Side-chain swaps in a nanobody designed against a MarR-type protein

The target was an HTH marR-type domain-containing protein from Levilactobacillus.

Target sequence: MGMEFAFKNGIRGFSQRLHEVIDQLDDTDLGLLQVLLDIAVNPDQEITFKAIGEQLAVTPKELDHILMRLEHFGLITWQADPVQVAK

Starting nanobody, numbered sequentially along the chain: QVQLVESGGGLVQAGGSLRLSCTASGYTLSDYVVAWYRQAPGKERELVAAIGPKGGAFYADSVKGRFTISRDNTKNTVSLQMDSLKPEDTAVYYCNAIRRDEVTGRRYDFWGQGTQVTVSS

Folding the sequences together gives this model.
Amino acid sequence: MGMEFAFKNGIRGFSQRLHEVIDQLDDTDLGLLQVLLDIAVNPDQEITFKAIGEQLAVTPKELDHILMRLEHFGLITWQADPVQVAK
Amino acid sequence: QVQLVESGGGLVQAGGSLRLSCTASGYTLSDYVVAWYRQAPGKERELVAAIGPKGGAFYADSVKGRFTISRDNTKNTVSLQMDSLKPEDTAVYYCNAIRRDEVTGRRYDFWGQGTQVTVSS
């Protein structure tokens, strides 16, 4: 249940894109963006749906939806960990 | 008649604190996303922190843990508490307020004039 993500257009372009779309983000969107940024500045920690969902108090389905929204707005790219060996 | 006014900038020694305020006149900020940006000479303007209408906040990595954004709708004000200041925080700080009209789709995007923050080593 790991995941990979990146800020689209690098961190340099992120500030500009965020300004363009920030009025369309809700608090949960902002919360996920903050978690992702915290992870990006500490690359040694592993990323799982479970850990992120618990920190934000959202279900896996809700987390998937928020990730899709952030990707739709051009802020991130993401995918589930491509090596999903036995549960 | 619509204005954002920043205040609270100034000169401070490294390790010190400042509190910036952004107050709107001519409208209420309660439905706006409010953000602080900063720009140092020769650099691009960068996001520092943002706060949504319901109080959700976001911070750039360079300031997280040191800066706190907050809103007080009773005073029509958004504030940025800046602690543990460093020389690299030296910049002009701008307040920005953004809202979208749900009916017309029109986007309102207001900027203040900026306030200088200088952190000496």
């Amino acid at each position: 249940m790991g995941m990979e993500f990146a800020f689209k257009n690098g961190i340099r372009g992120f500030s500009q894109r965020l300004h363009e779309v920030i009025d369309q983000l809700d608090d949960t969107d902002l919360g996920l963006l903050q978690v992702l940024l915290d992870i990006a500045v500490n690359p040694d920690q592993e990323i799982t749906f479970k850990a992120i969902g618990e920190q934000l108090a959202v279900t896996p389905k809700e987390l998937d939806h928020i990730l899709m929204r952030l990707e739709h707005f051009g802020l991130i790219t993401w995918q589930a960990d491509p090596v999903q060996v036995a549960k | 008649q619509v204005q954002l006014v920043e205040s609270g900038g100034g000169l401070v020694q490294a390790g010190g604190s400042l509190r910036l305020s952004c107050t709107a006149s001519g409208y209420t900020l309660s439905d706006y996303v409010v953000a602080w940006y900063r720009q140092a000479p020769g650099k691009e303007r960068e996001l520092v922190a943002a706060i949504g209408p319901k109080g959700g906040a976001f911070y750039a990595d360079s300031v997280k843990g040191r800066f706190t954004i907050s809103r007080d709708n009773t005073k029509n004000t958004v504030s940025l508490q800046m602690d543990s200041l460093k020389p690299e925080d030296t910049a002009v700080y701008y307040c920005n307020a953004i809202r979208r009209d749900e009916v017309t789709g029109r986007r309102y995007d207001f900027w203040g004039q900026g306030t200088q923050v200088t952190v000496s080593s």

All structures were computed, and every effect on binding was inferred from those models rather than measured.

According to the structural model, D109Y greatly decreased binding to the target. Asp109, in the binder's CDR3, had formed a hydrogen bond with the target's His19. The tyrosine candidate could not be placed reliably, so it was unclear whether the bulky ring or the missing carboxylate mattered. The starting design was kept.

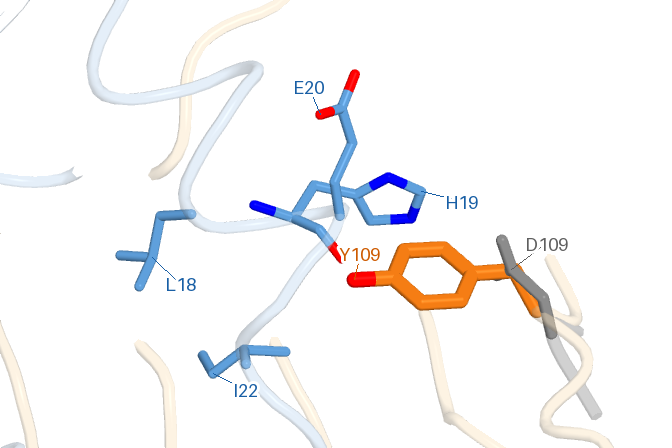
D109Y laid onto the earlier pose near target Leu18, His19, Glu20 and Ile22, with the old side chain gray, the new one orange and target residues blue. Throughout, dashed lines are the polar contacts of just the one model drawn; the text goes by what most predictions agree on, which may be fewer bonds.

Once Y59N was made, binding was expected to decrease relative to the starting design. Tyr59, in the binder's CDR2, had rested against target Gln34 and hydrogen-bonded to it through the backbone. Asparagine offers less surface and may have supported this segment less well, but its binding mode was too uncertain to confirm that. Tyrosine stayed.

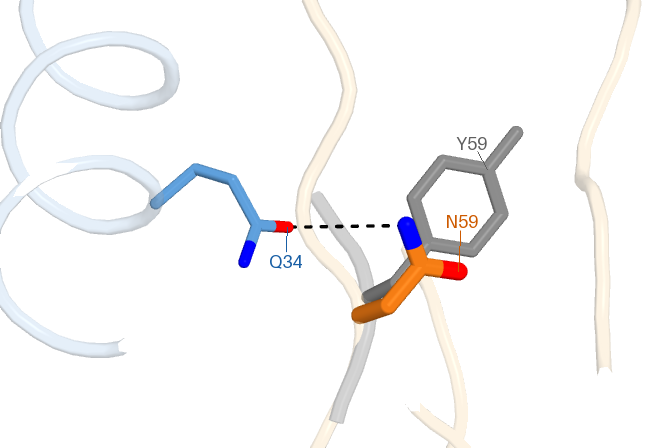
Y59N with target Gln34.

R107H rendered the binder far less potent in the prediction. Arg107, in CDR3, had hydrogen-bonded to the backbone of target His19 and Glu20, leaned on Glu20 and formed a salt bridge with Asp23. The candidate had no dependable placement. Histidine, shorter and mostly uncharged, probably could not replace arginine on this acidic stretch, and the swap was dropped.

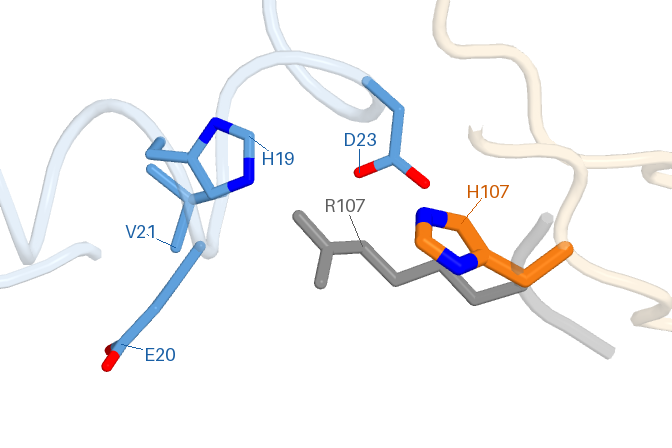
R107H with target His19, Glu20, Val21 and Asp23.

For V33N, the model's call was that binding went up. Val33, in CDR1, had made only nonpolar contact with target Ile22. Asparagine kept that contact and added a hydrogen bond to the Ile22 backbone, the likely source of the gain. Elsewhere, binder Leu47 settled against target Ser15 and Arg107 against Asp23, while Phe58 left Leu18 and Asn96 lost its bond to His19. This candidate became the best design so far.

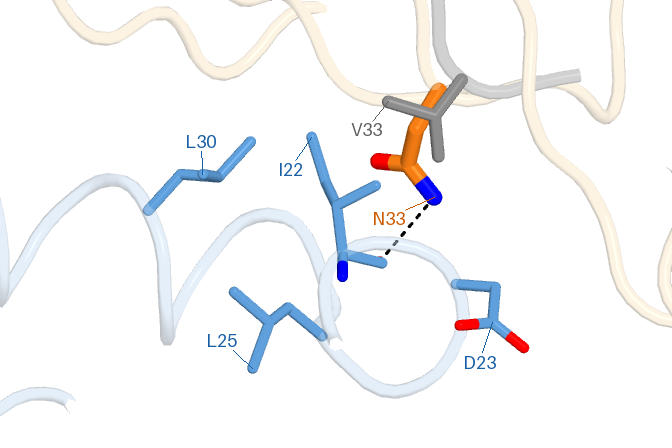
V33N with target Ile22, Asp23, Leu25 and Leu30.

The binder bearing G56L was predicted to engage the target less tightly than the best design so far. Gly56, in CDR2, had hydrogen-bonded through its backbone to target Asp27. Leucine preserved the bond and lay against Asp27, but a greasy side chain may have shielded the carboxylate from water without offering it a partner. The swap was not kept.

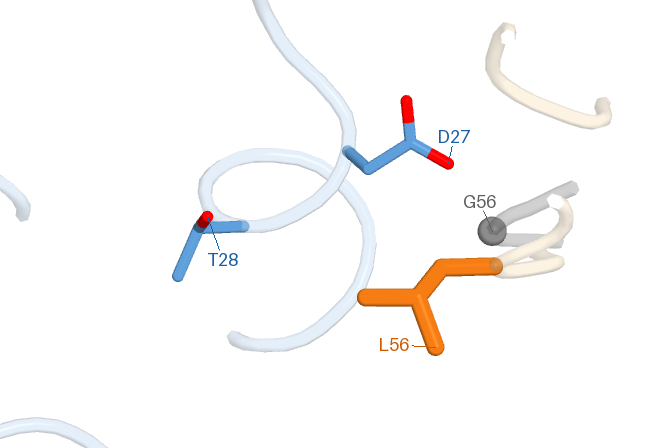
G56L with target Asp27 and Thr28.

When N33I was introduced, the model showed looser binding. Isoleucine still touched target Ile22 but, like the original valine, could not hydrogen-bond to its backbone. Binder Asp109 also lost its bond to target His19, while Tyr37 gained one. The result supported the inference that a polar group suited position 33, and asparagine was retained.

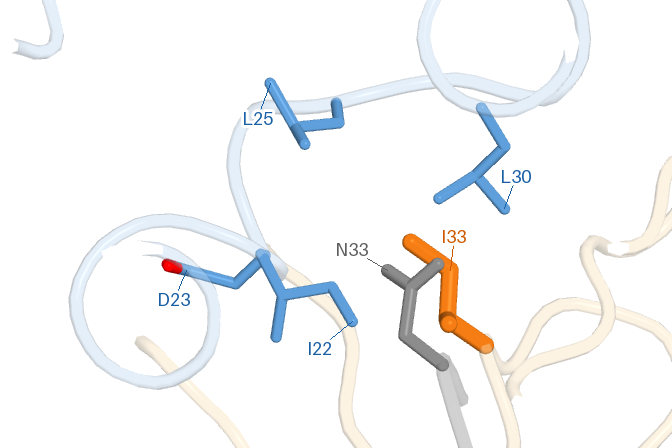
N33I with target Ile22, Asp23, Leu25 and Leu30.

According to the model, G56T increased binding. Threonine kept the backbone bond that glycine had made to target Asp27, added a side-chain hydrogen bond to it, and nestled against both Asp27 and Leu30. Its hydroxyl and methyl groups seemed well matched to an acid lying beside a hydrophobic residue. The candidate, carrying V33N/G56T, became the best design so far.

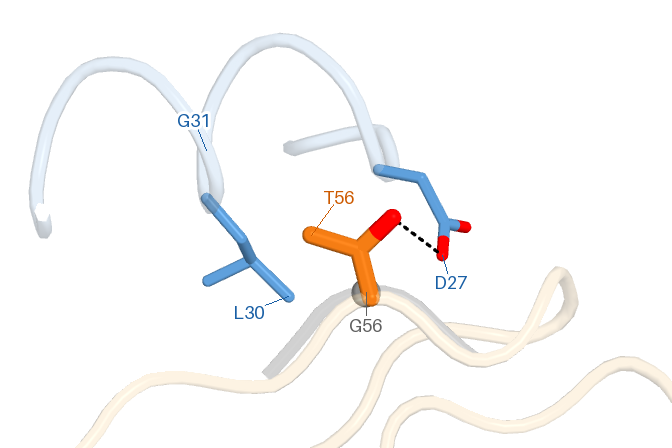
G56T with target Asp27, Leu30 and Gly31.

With T56F in place, binding was expected to fall sharply relative to the best design so far. The backbone bond to target Asp27 survived, but the side-chain bond and the Leu30 contact disappeared, and the ring lay against Asp27 and Gly31. As with leucine, a large nonpolar group appeared to be a poor neighbor for the acid. Threonine stayed.

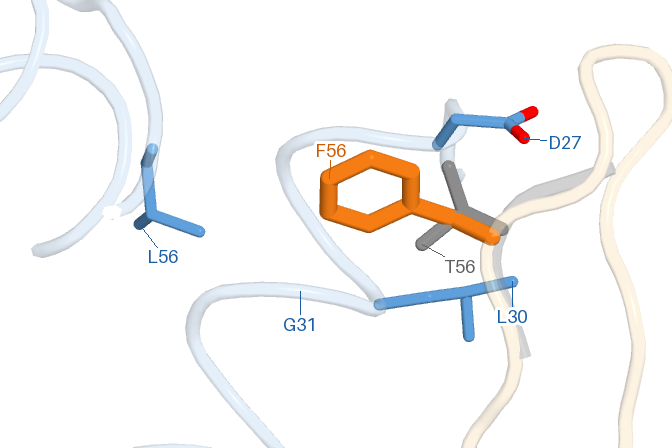
T56F with the target's Asp27, Leu30, Gly31 and Leu56.

G55L left the binder neither more nor less potent in the model. Position 55, in CDR2, hydrogen-bonded to target Asp27 through its backbone whether it held glycine or leucine. The new side chain found nothing to touch on the target, which probably explained the lack of effect, and it was not adopted.

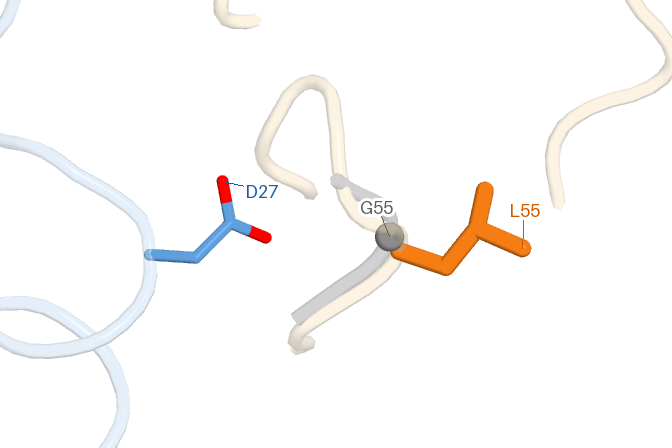
G55L with target Asp27.

The computed call for N96D was that binding stayed flat. Asn96, at the base of CDR3, only grazed target His19 in the best design so far, whereas aspartate hydrogen-bonded to it. The cost of stripping water from a charged group may have offset the new bond. Asparagine was kept.

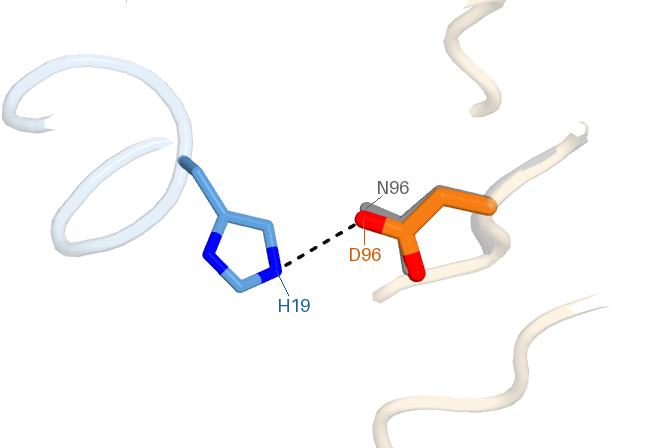
N96D with target His19.

The binder bearing I51M was predicted to engage the target about as tightly as the best design so far. Ile51, in CDR2, made only marginal contact with target Leu30, and the more flexible methionine did no more. Binder Tyr37 came to rest against target His19 without evident benefit. The swap was set aside.

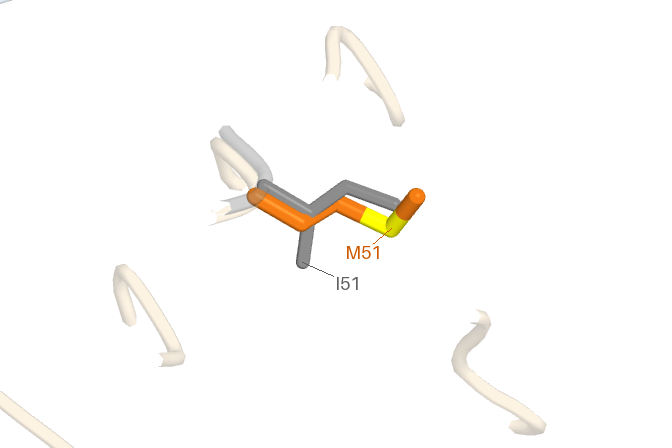
I51M, with no target residue near enough to be drawn.

When I51V was introduced, modelled binding held steady. The smaller valine remained at the fringe of target Leu30, as isoleucine had been, so the carbon that was removed had apparently contributed little to the interface. Isoleucine stayed.

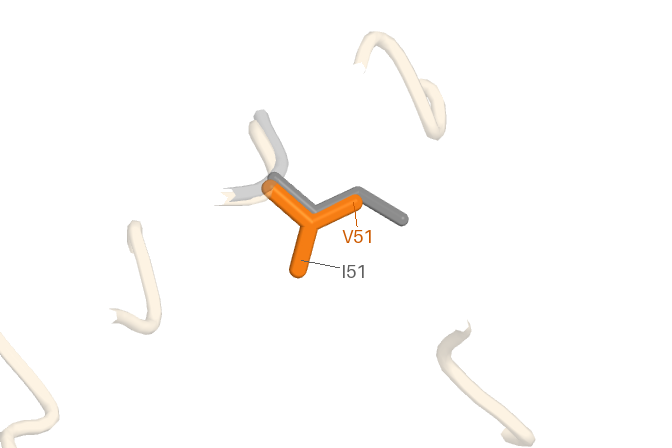
I51V, with no target residue within drawing range.

According to the model, D109R left binding essentially unaffected. Arginine gave up the aspartate's hydrogen bond to target His19 and only brushed that residue. Binder Leu47 lost its hold on target Ser15 and Arg107 its bond to the His19 backbone, but Tyr37 gained a hydrogen bond to His19 and Phe58 regained Leu18, perhaps in compensation. The acid was thus dispensable here, suggesting that the earlier tyrosine's rigid bulk had been the difficulty, although that swap was made in the starting design. Aspartate was retained.

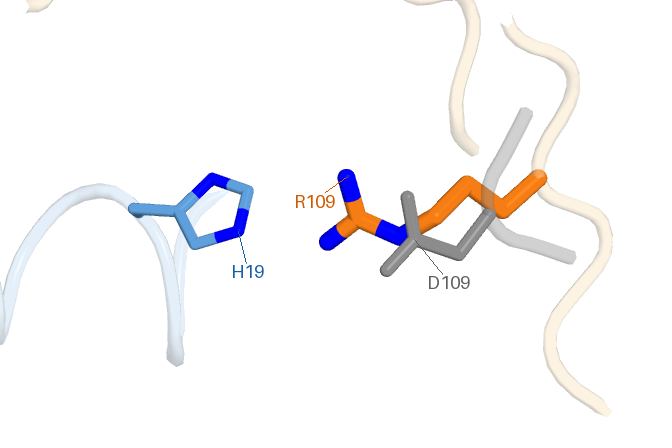
D109R with target His19.

Once I51T was made, binding was expected to stay level with the best design so far. The polar threonine lay at the edge of target Leu30, just as isoleucine, methionine and valine had. Position 51 seemed too peripheral for these differences to matter, and the swap was not carried forward.

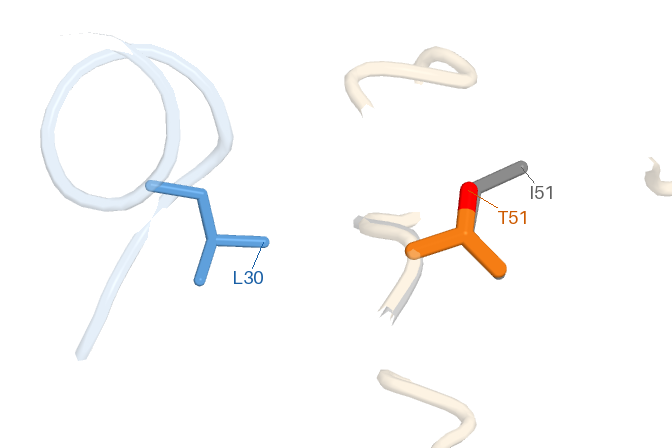
I51T with target Leu30.

G52V rendered the binder no more and no less potent in the prediction. Gly52, in CDR2, had only skimmed target Asp27 and Leu30. Valine pressed against Leu30, and binder Phe58 gained contact with Leu18 and Leu30. However, binder Lys54 and Gly55 lost their backbone bonds to Asp27, and Asn33 its bond to Ile22. Better nonpolar packing appeared to have been paid for in hydrogen bonds, and glycine stayed.

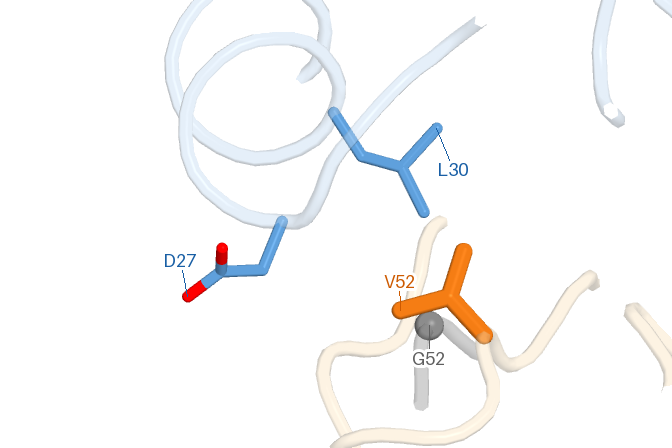
G52V with target Asp27 and Leu30.

For N96Q, the model's call was unchanged binding. The longer amide reached toward target Ile22 as well as His19 but engaged neither firmly. Binder Tyr37 gained a hydrogen bond and close contact with His19, and Phe58 met Leu18, while Leu47 parted from Ser15 and Asn33 lost its packing against Ile22. These shifts seemed to cancel, and the candidate was not adopted.

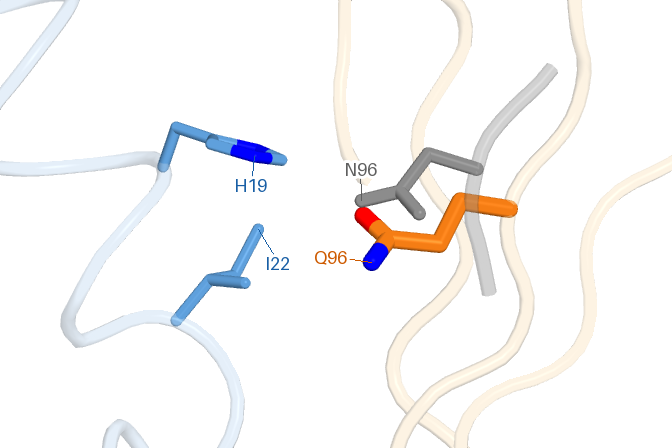
N96Q with target His19 and Ile22.

The binder bearing N96K was predicted to engage the target less tightly than the best design so far. Lysine, like asparagine, scarcely reached target His19. Contacts shifted much as they had with glutamine, except that binder Phe58 did not gain Leu18, so they offered only a partial explanation. Since acid and amide side chains were tolerated, a positive charge beside the histidine may have been unfavorable. Asparagine stayed.

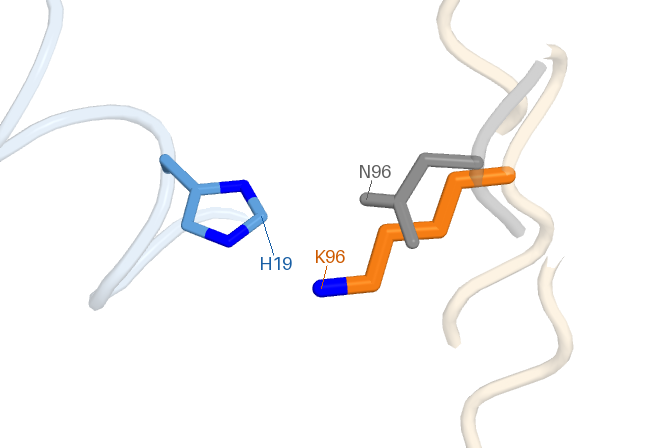
N96K with target His19.

The best design overall carried V33N/G56T. It was predicted to bind far better than the starting nanobody, although confidence in its modelled interface was only moderate.

Final sequence: QVQLVESGGGLVQAGGSLRLSCTASGYTLSDYNVAWYRQAPGKERELVAAIGPKGTAFYADSVKGRFTISRDNTKNTVSLQMDSLKPEDTAVYYCNAIRRDEVTGRRYDFWGQGTQVTVSS

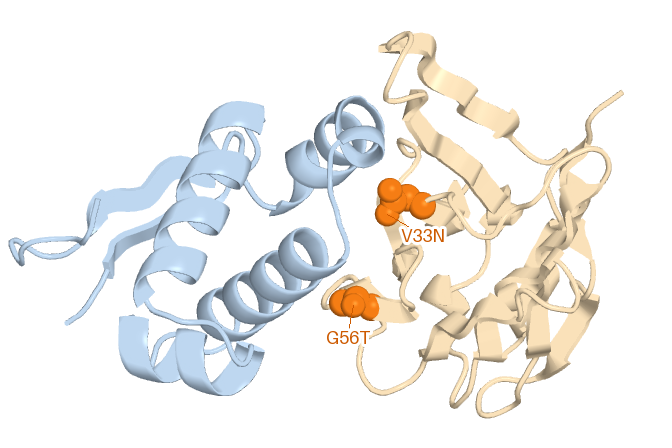
The final complex, with the target pale blue, the binder pale orange and the side chains changed by V33N/G56T as orange spheres.

The predictions favored compact polar side chains that could both touch this largely helical surface and hydrogen-bond to it. At binder position 33 that meant asparagine, bonded to the backbone of target Ile22. At position 56 it meant threonine, which bridged Asp27 and Leu30 while the backbone of binder residues 54 to 56 held Asp27. The models also favored keeping the long, positive Arg107 against target His19, Glu20 and Asp23, and keeping Tyr59 near Gln34, though only its backbone bond remained in the final model.

Other contacts were present but were never tested by a swap. Binder Phe58 covered the patch formed by target Phe14, Leu33, Gln34 and Leu37, Leu47 met Ser15 and Leu18, and Lys64 formed a salt bridge with Asp38. Ile98, Arg100 and Trp111 lay along the stretch from His19 to Gln24.

The predictions argued against nonpolar side chains at binder position 33, large hydrophobic ones at 56, lysine at 96, asparagine at 59, histidine at 107 and tyrosine at 109. Positions 51, 52 and 55 tolerated the swaps tried but offered no predicted gain. Added contact alone was not enough: the favored swaps supplied a hydrogen bond suited to the neighboring target group while preserving close packing.